User: The target is a bacterial probable nicotinate-nucleotide adenylyltransferase.

Target sequence: MRLGVLGGSFNPIHHGHLIIARRAAEELRLDRMLLVPTWITPLKSPREIAPGPDRLRMVRLAIRGDDRLDASDIELRRGGVSYTVDTMRALAASGRKLHFVIGSDSLEKIEEWKEIRELARLVTFGIVTRPSYEGLRVPKYIVYRRVAAPLVDISSTEIRERVRRRRSVRYLVPDAVDRYIRRKGLYGGSH

Starting binder: MKFDLEYYNQLSESNRKFVEKLMKKHGLTMDEFIQYANLIFAEIEKRGLTPPIGDVFQQFQRADL

Co-folded model of the target and the binder:
């Protein structure tokens, strides 16, 4: 079984994440792509960080009906700061072949990640770029495959600001996620 | 240990520029970055570890705030 992992706060999940996740699953020939929300202690203001259970719920709503995408609460159940190497070590215990998917901008300080060389032994990296991107520079000990995707300039920060200002997020997030945000009053919007 | 302006000013130029890049990417003021960095430091210190700046970088790079 070929398993991919896309980590993120997903605060909230948006179409940019879904495009990356689906394209990586296809390009890397994955049987499954796990979206893994990070554990972040909710601040008292919902404008900044939705609680972990809400972020996980939004991920599950966003991927409903897609047979390649799944969600995992492994980091939320663990609590506290998670390191990618620890998450991948736990997932590798089943003998699965792992791919870890990142954007190319995560490479800049990748060598400072906890146990990066052990992580590089556990996984093949999927590094997401625009189709025409050139000049990808990857440390030699990282085994990777390039994932070309039509990247869209969507950010969770902009979405949260739009919700706070009562502006539409239609087509930035799936409709079910938009409805969930409004119903729960997340990010300082009406419910 | 805490992340404050003194800590920030003692970072290498490369690390300070990367902090500024993270702040721009996530729309954070310095005060907001300090708050998040100190949350990460506090969580790591609960485990009896001394937090390196790379741990803060990793948390931001793997999280889409």
């Amino acid at each position: 079984m070929r398993l991919g992992v896309l980590g993120g706060s997903f605060n909230p999940i948006h179409h940019g994440h879904l495009i990356i996740a689906r394209r990586a699953a296809e390009e890397l020939r994955l049987d499954r792509m796990l979206l893994v929300p990070t554990w972040i202690t909710p601040l008292k203001s919902p404008r900044e960080i939705a609680p972990g259970p809400d972020r996980l719920r939004m991920v599950r709503l966003a991927i409903r009906g897609d047979d390649r995408l799944d969600a995992s609460d492994i980091e939320l159940r663990r609590g506290g700061v998670s390191y990618t190497v620890d998450t991948m070590r736990a997932l590798a215990a089943s003998g699965r072949k792992l791919h870890f998917v990142i954007g190319s901008d995560s490479l800049e300080k990748i060598e400072e990640w906890k146990e990066i060389r052990e992580l590089a032994r556990l996984v093949t990296f999927g590094i997401v770029t625009r189709p025409s991107y050139e000049g990808l520079r990857v440390p030699k000990y990282i085994v990777y495959r390039r994932v070309a995707a039509p990247l869209v300039d969507i950010s969770s920060t902009e979405i949260r600001e739009r919700v706070r200002r009562r502006r539409s997020v239609r087509y930035l997030v799936p409709d079910a996620v938009d409805r969930y945000i409004r119903r729960k009053g997340l990010y300082g919007g009406s419910h | 240990m805490k992340f404050d302006l003194e800590y920030y000013n003692q970072l290498s130029e490369s690390n300070r520029k990367f902090v500024e890049k993270l702040m721009k990417k996530h729309g954070l003021t310095m005060d907001e970055f300090i708050q998040y960095a100190n949350l990460i430091f506090a969580e790591i210190e609960k485990r009896g570890l001394t937090p390196p700046i790379g741990d803060v970088f990793q948390q931001f790079q793997r999280a889409d705030l």

Reply: All structures and binding effects here are model predictions, so experiments might show something different.

User: Would N15Q/Q58E/L65F in the binder be a gain or a loss for binding?

Reply: A predicted gain, and this variant becomes the baseline. At the binder's C-terminus, Leu65 has no stable contact, whereas Phe65 nestles against target Leu6, Ile20, Ile102 and Gly103, a greasy site suited to an aromatic ring. In helix 4, Glu58 keeps Gln58's contacts with target Trp113 and Lys114, adding Tyr83 and hydrogen bonds to Thr84. In helix 2, Gln15 hydrogen-bonds to target Glu112 instead of Lys109. Any of these may contribute.

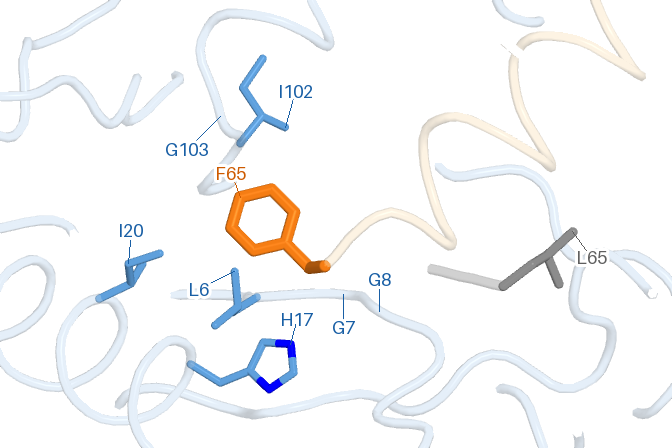
L65F near target Leu6, Ile20 and Ile102, with the old side chain gray, the new one orange and target residues blue. Throughout, dashed lines are the polar contacts of just the one model drawn; the text goes by what most predictions agree on, which may be fewer bonds.

User: Does F60D/Q61T/A63M/F65D improve complementarity with the target?

Reply: No, predicted binding worsens greatly, with no reliable placement of the binder. In the baseline, Phe60 and Ala63 touch target Pro42, and Gln61 hydrogen-bonds to target Ser106 and Trp113. Losing these may matter, and charged Asp65 probably suits Phe65's hydrophobic site poorly.

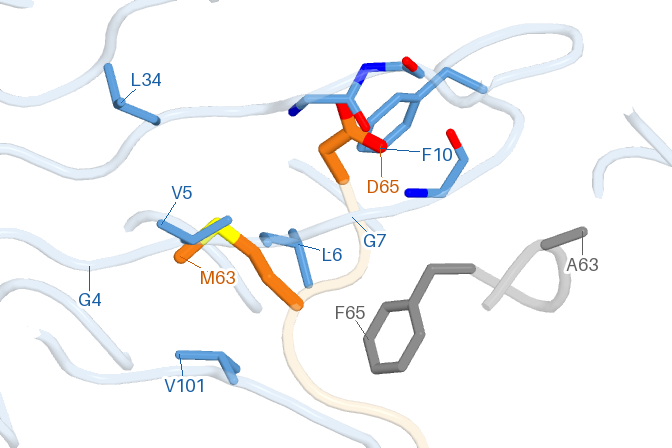
F65D and A63M overlaid on the baseline pose, near target Leu6, Phe10 and Val101.

User: Does I34K/A63S leave affinity intact?

Reply: Predicted affinity actually increases, so both replacements join the baseline. Position 34 in helix 3 has no lasting target contact either way. Ala63 touches target Pro42 and bonds to Ser9 through its backbone, while Ser63 only grazes Gly8, Ser9 and Ile40. These contacts don't explain the gain.

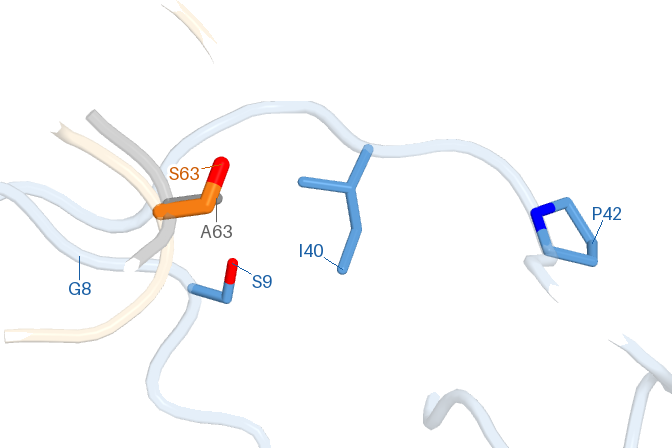
A63S beside target Gly8, Ser9, Ile40 and Pro42.

User: Hypothetically, would Y36Q/R47K/F57I/R62K make binding worse or better?

Reply: Much worse, by prediction. Lys62 keeps Arg62's salt bridge to target Glu75 but hydrogen-bonds to Ser82 instead of Thr84. Ile57 retains target Lys109 but loses Phe57's contact with Glu112. Lys47 touches target Val81 without Arg47's hydrogen bond, while Gln36 gains one to target Leu43. The helix 4 changes may outweigh that addition.

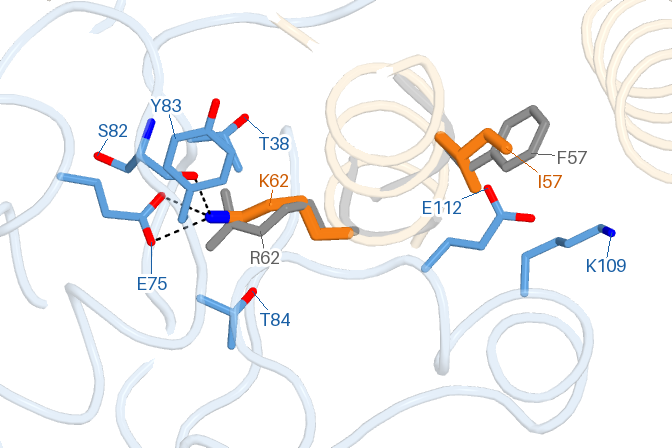
R62K and F57I near target Glu75, Thr84, Lys109 and Glu112.

User: Tell me what F18M/I40V/E43D/F57V does to affinity.

Reply: It lowers predicted affinity sharply. Met18 keeps Phe18's target partners, Glu108 and Lys109, and Val40 and Asp43 in helix 3 still meet target Val81. Val57, however, misses target Glu112, and binder Gln15 loses its bond there too. Position 57 may need phenylalanine's reach, though it isn't changed alone.

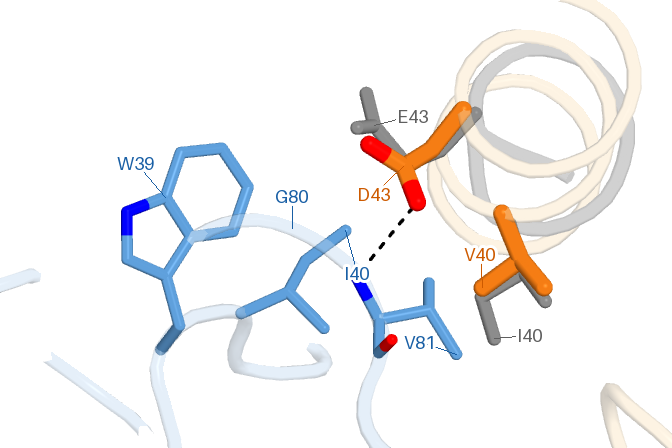
E43D and I40V near target Trp39, Gly80 and Val81.

User: Does F18H/L28M outperform the baseline?

Reply: No, it is predicted to underperform badly. His18 lies against target Glu108 and Lys109 just as Phe18 does, and Met28, in a loop, loses only Leu28's faint contact with target Leu43. So little change leaves the drop unexplained.

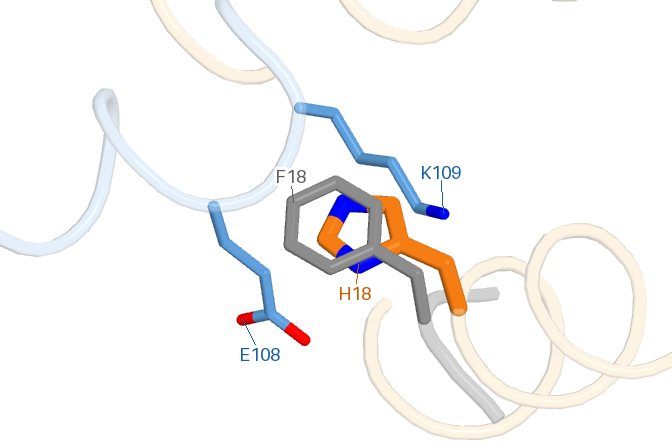
F18H beside target Glu108 and Lys109.

User: Would F57I/Q61Y/F65M be a gain or a loss?

Reply: A large predicted loss, with no dependable binding pose. Two aromatic contacts are replaced, and bulky Tyr61 probably cannot reproduce the hydrogen bonds from Gln61's amide to target Ser106 and Trp113.

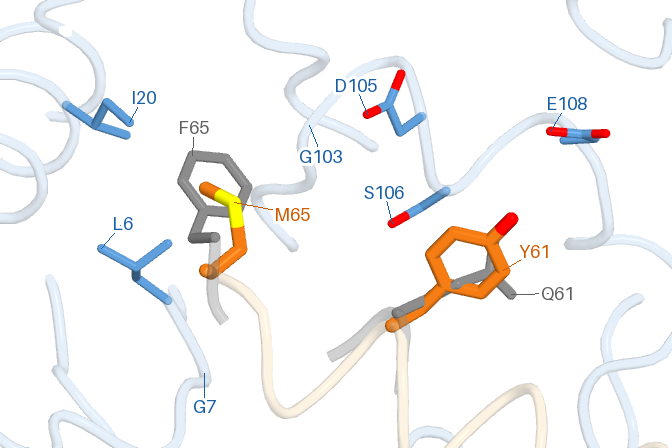
F65M and Q61Y near target Leu6, Ile20 and Ser106.

User: Does E32N/Q59R/S63A improve the fit?

Reply: No, predicted binding is far worse and the pose is uncertain. Glu32 normally touches target Lys44, while Gln59 rests against target Val81 and hydrogen-bonds to Ser82's backbone. Ala63 is tolerated in earlier designs, so suspicion falls more on the other replacements, perhaps the longer, charged Arg59.

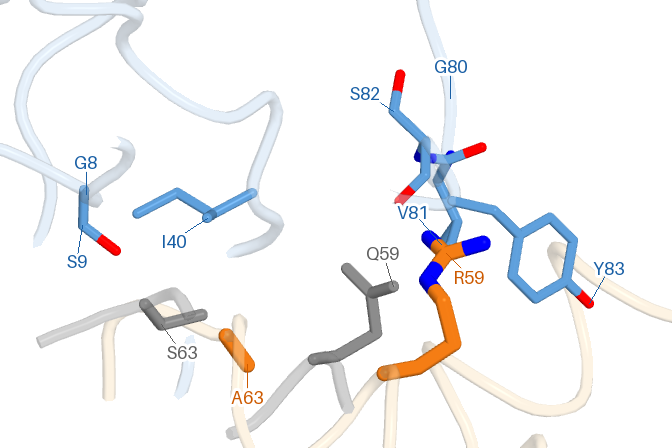
S63A and Q59R overlaid on the baseline pose, near target Ser9, Val81 and Ser82.

User: Does F18L/E43D/Q61S/D64E preserve affinity?

Reply: No, predicted affinity drops steeply. Leu18 and Asp43 keep their predecessors' partners, but short Ser61 loses Gln61's hydrogen bonds. Glu64 gains bonds to target Ser9, His17 and Ser156, yet the binder shifts and its Phe65 leaves target Leu6 and Ile20. The new polar contacts apparently don't compensate.

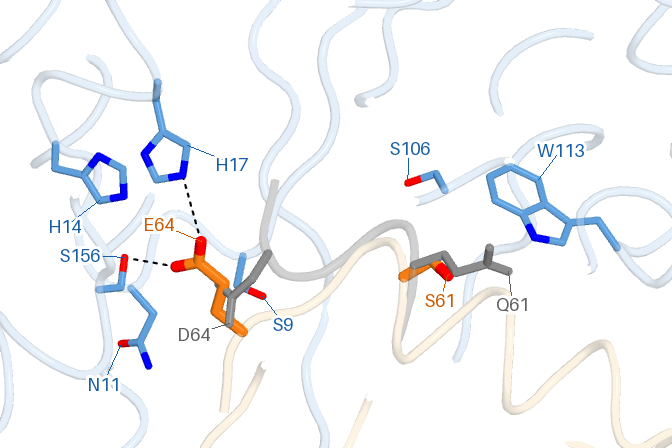
Q61S and D64E near target His17, Ser106, Trp113 and Ser156.

User: Would K21E/E32K/Q61N/S63V make binding worse or better?

Reply: Far worse, according to the predictions. In helix 2, Glu21 turns Lys21's salt bridge with target Glu108 into a like-charge encounter. Shorter Asn61 reaches target Ser106 but not Trp113, Val63 only brushes target Ser9, and binder Phe65 loses much of its hydrophobic seat. Together these probably outweigh Lys32's new salt bridge with target Glu48.

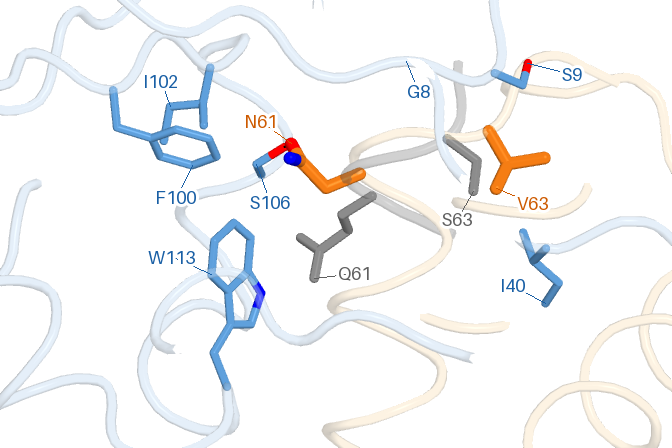
Q61N and S63V near target Ser9, Ser106 and Trp113.

User: What does Q15M/I40L/R47P/E58G do to affinity?

Reply: It greatly lowers predicted affinity, leaving no trustworthy pose. Gly58 has no side chain to bond to target Thr84 and Lys114, and Met15 and Pro47 cannot supply the old bonds to target Glu112 and Val81. Proline and glycine may also destabilize their helices.

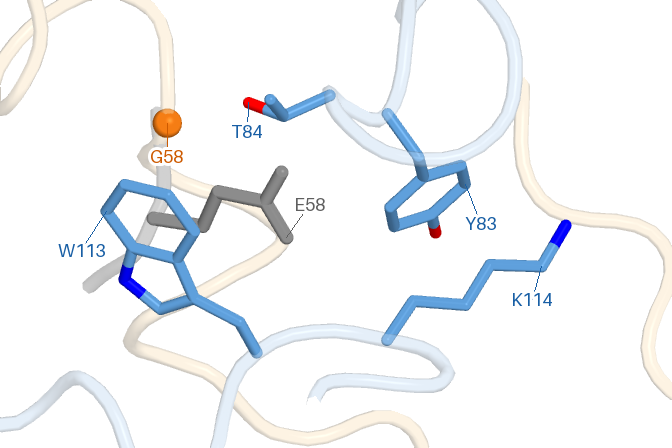
E58G near target Tyr83, Thr84, Trp113 and Lys114.

User: Does F57M/R62K/F65R beat the baseline?

Reply: No, it falls far short in the predictions, and its placement is unresolved. Arg65 would bring charge into Phe65's hydrophobic site, a plausible cause, although Phe57's ring and Arg62's hydrogen bond to target Thr84 may be missed too.

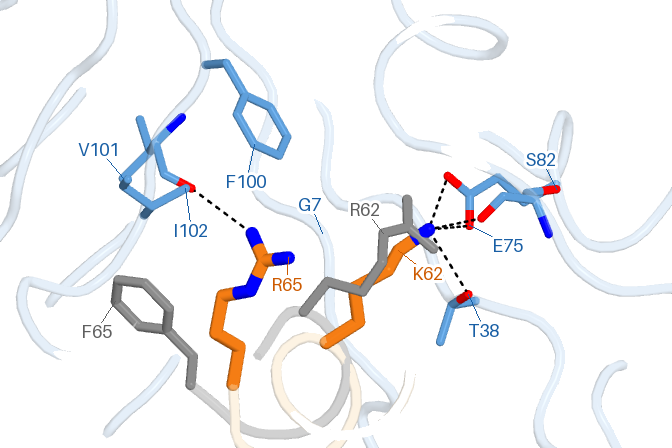
F65R and R62K near target Glu75, Val101 and Ile102.

User: Is K21S/E43K/S63L a gain or a loss?

Reply: A predicted loss, though a milder one. Ser21 gives up the salt bridge to target Glu108. Lys43 still touches target Val81, but neighboring binder residues Ile44 and Arg47 lose their hold on it. Leu63's new contact with target Pro42 seems insufficient compensation.

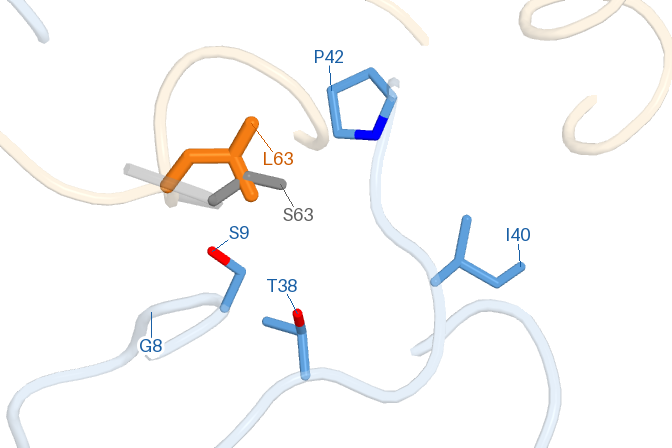
S63L near target Ser9, Ile40 and Pro42.

User: Does F18H/Y36A/R47K/P52K improve complementarity?

Reply: Yes, predicted binding improves, and this becomes the baseline. Lys52, in a loop, hydrogen-bonds to target Glu112's backbone, where Pro52 has no regular contact. Small Ala36 sits against target Leu43, and binder Leu39 now meets target Pro42, perhaps because Tyr36's bulk is gone. Lys47 keeps the bond to target Val81 and also leans against it, while His18 retains Phe18's partners. Both also appear in losing variants, so their effects may depend on the accompanying replacements.

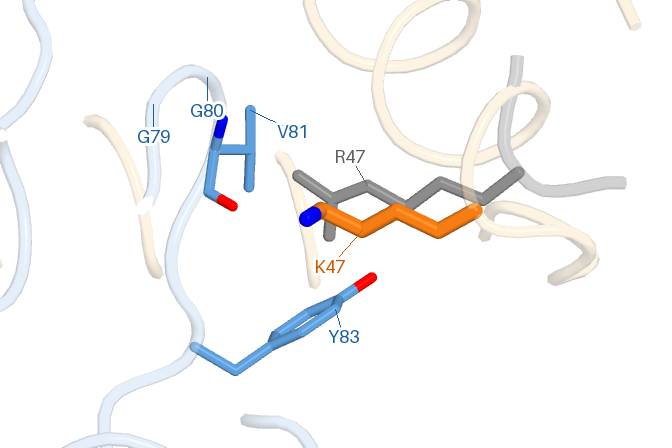
R47K near target Gly80, Val81 and Tyr83.

User: Does G54T/E58N leave affinity intact?

Reply: No, predicted affinity drops heavily. Thr54, like Gly54, only skims target Glu112. Asn58 loses Glu58's hydrogen bonds to target Thr84 and Lys114, probably because it is too short, and helix 2 also sheds contacts.

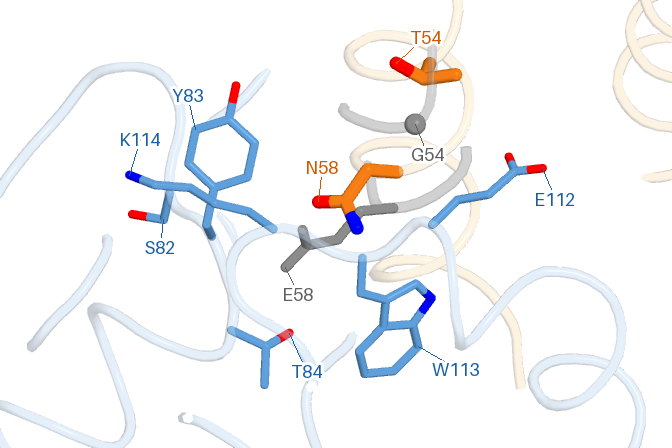
E58N and G54T near target Thr84, Glu112 and Lys114.

User: Would H18K/L39I/F60E make binding worse or better?

Reply: Much worse in the predictions, with no convincing pose. Lys18 could repel target Lys109, and Ile39 may alter the contact with target Pro42. Phe60 has only slight contact with target Leu43, so a charged Glu60 might instead disturb the binder's own packing.

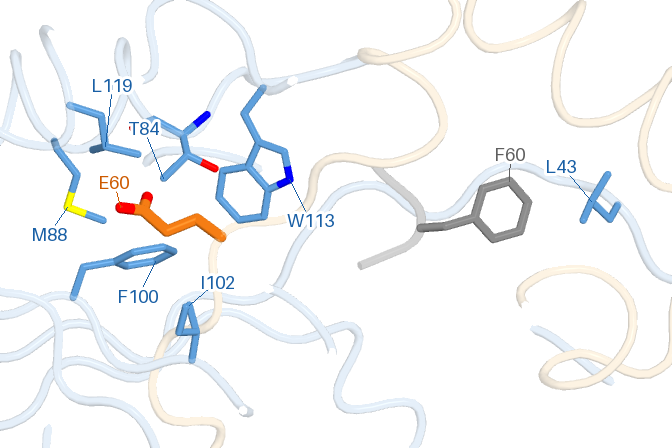
F60E overlaid on the baseline pose, near target Leu43, Ile102 and Trp113.

User: Which design is best overall?

Reply: The one carrying N15Q/F18H/I34K/Y36A/R47K/P52K/Q58E/A63S/L65F. Its predicted binding is far better than the starting binder's, and its interface is modelled with confidence.

Its sequence is: MKFDLEYYNQLSESQRKHVEKLMKKHGLTMDEFKQAANLIFAEIEKKGLTPKIGDVFEQFQRSDF

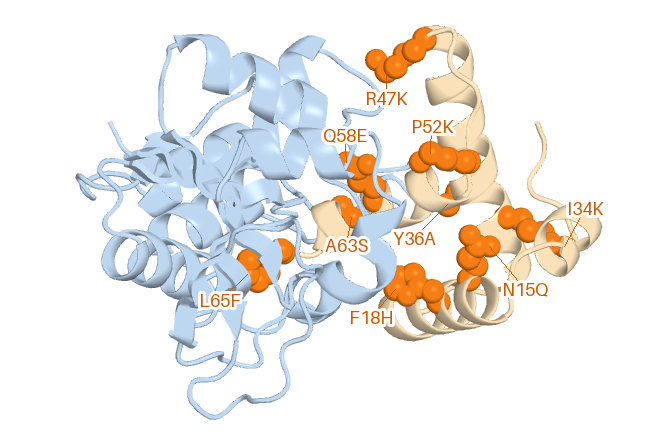
The final complex, with the target pale blue, the binder pale orange and side chains that differ from the start as orange spheres.

User: What does this target want from a binder?

Reply: The predictions favor a hydrophobic anchor next to a polar helix 4, though combined replacements leave individual contributions uncertain. Binder Phe65 fills the site around target Leu6, Ile20 and Ile102. Long polar side chains carry the hydrogen bonds: Glu58 to target Thr84 and Lys114, Gln59 to Ser82, and Gln61 to Ser106 and Trp113, while Arg62 pairs with target Glu75.

Around these, the predictions favor aromatic Phe57 against target Lys109 and Glu112, positive Lys21 and Lys25 opposite target Glu108 and Asp105, and hydrogen-bond donors at 15 and 52 for target Glu112. Small residues at 36 and 63 are compatible with the best predicted binding.

They argue against charge at 60 or 65, shortened side chains at 58 or 61, losing the ring at 57, an acid at 21, and extra polar contacts that come at the cost of unseating Phe65.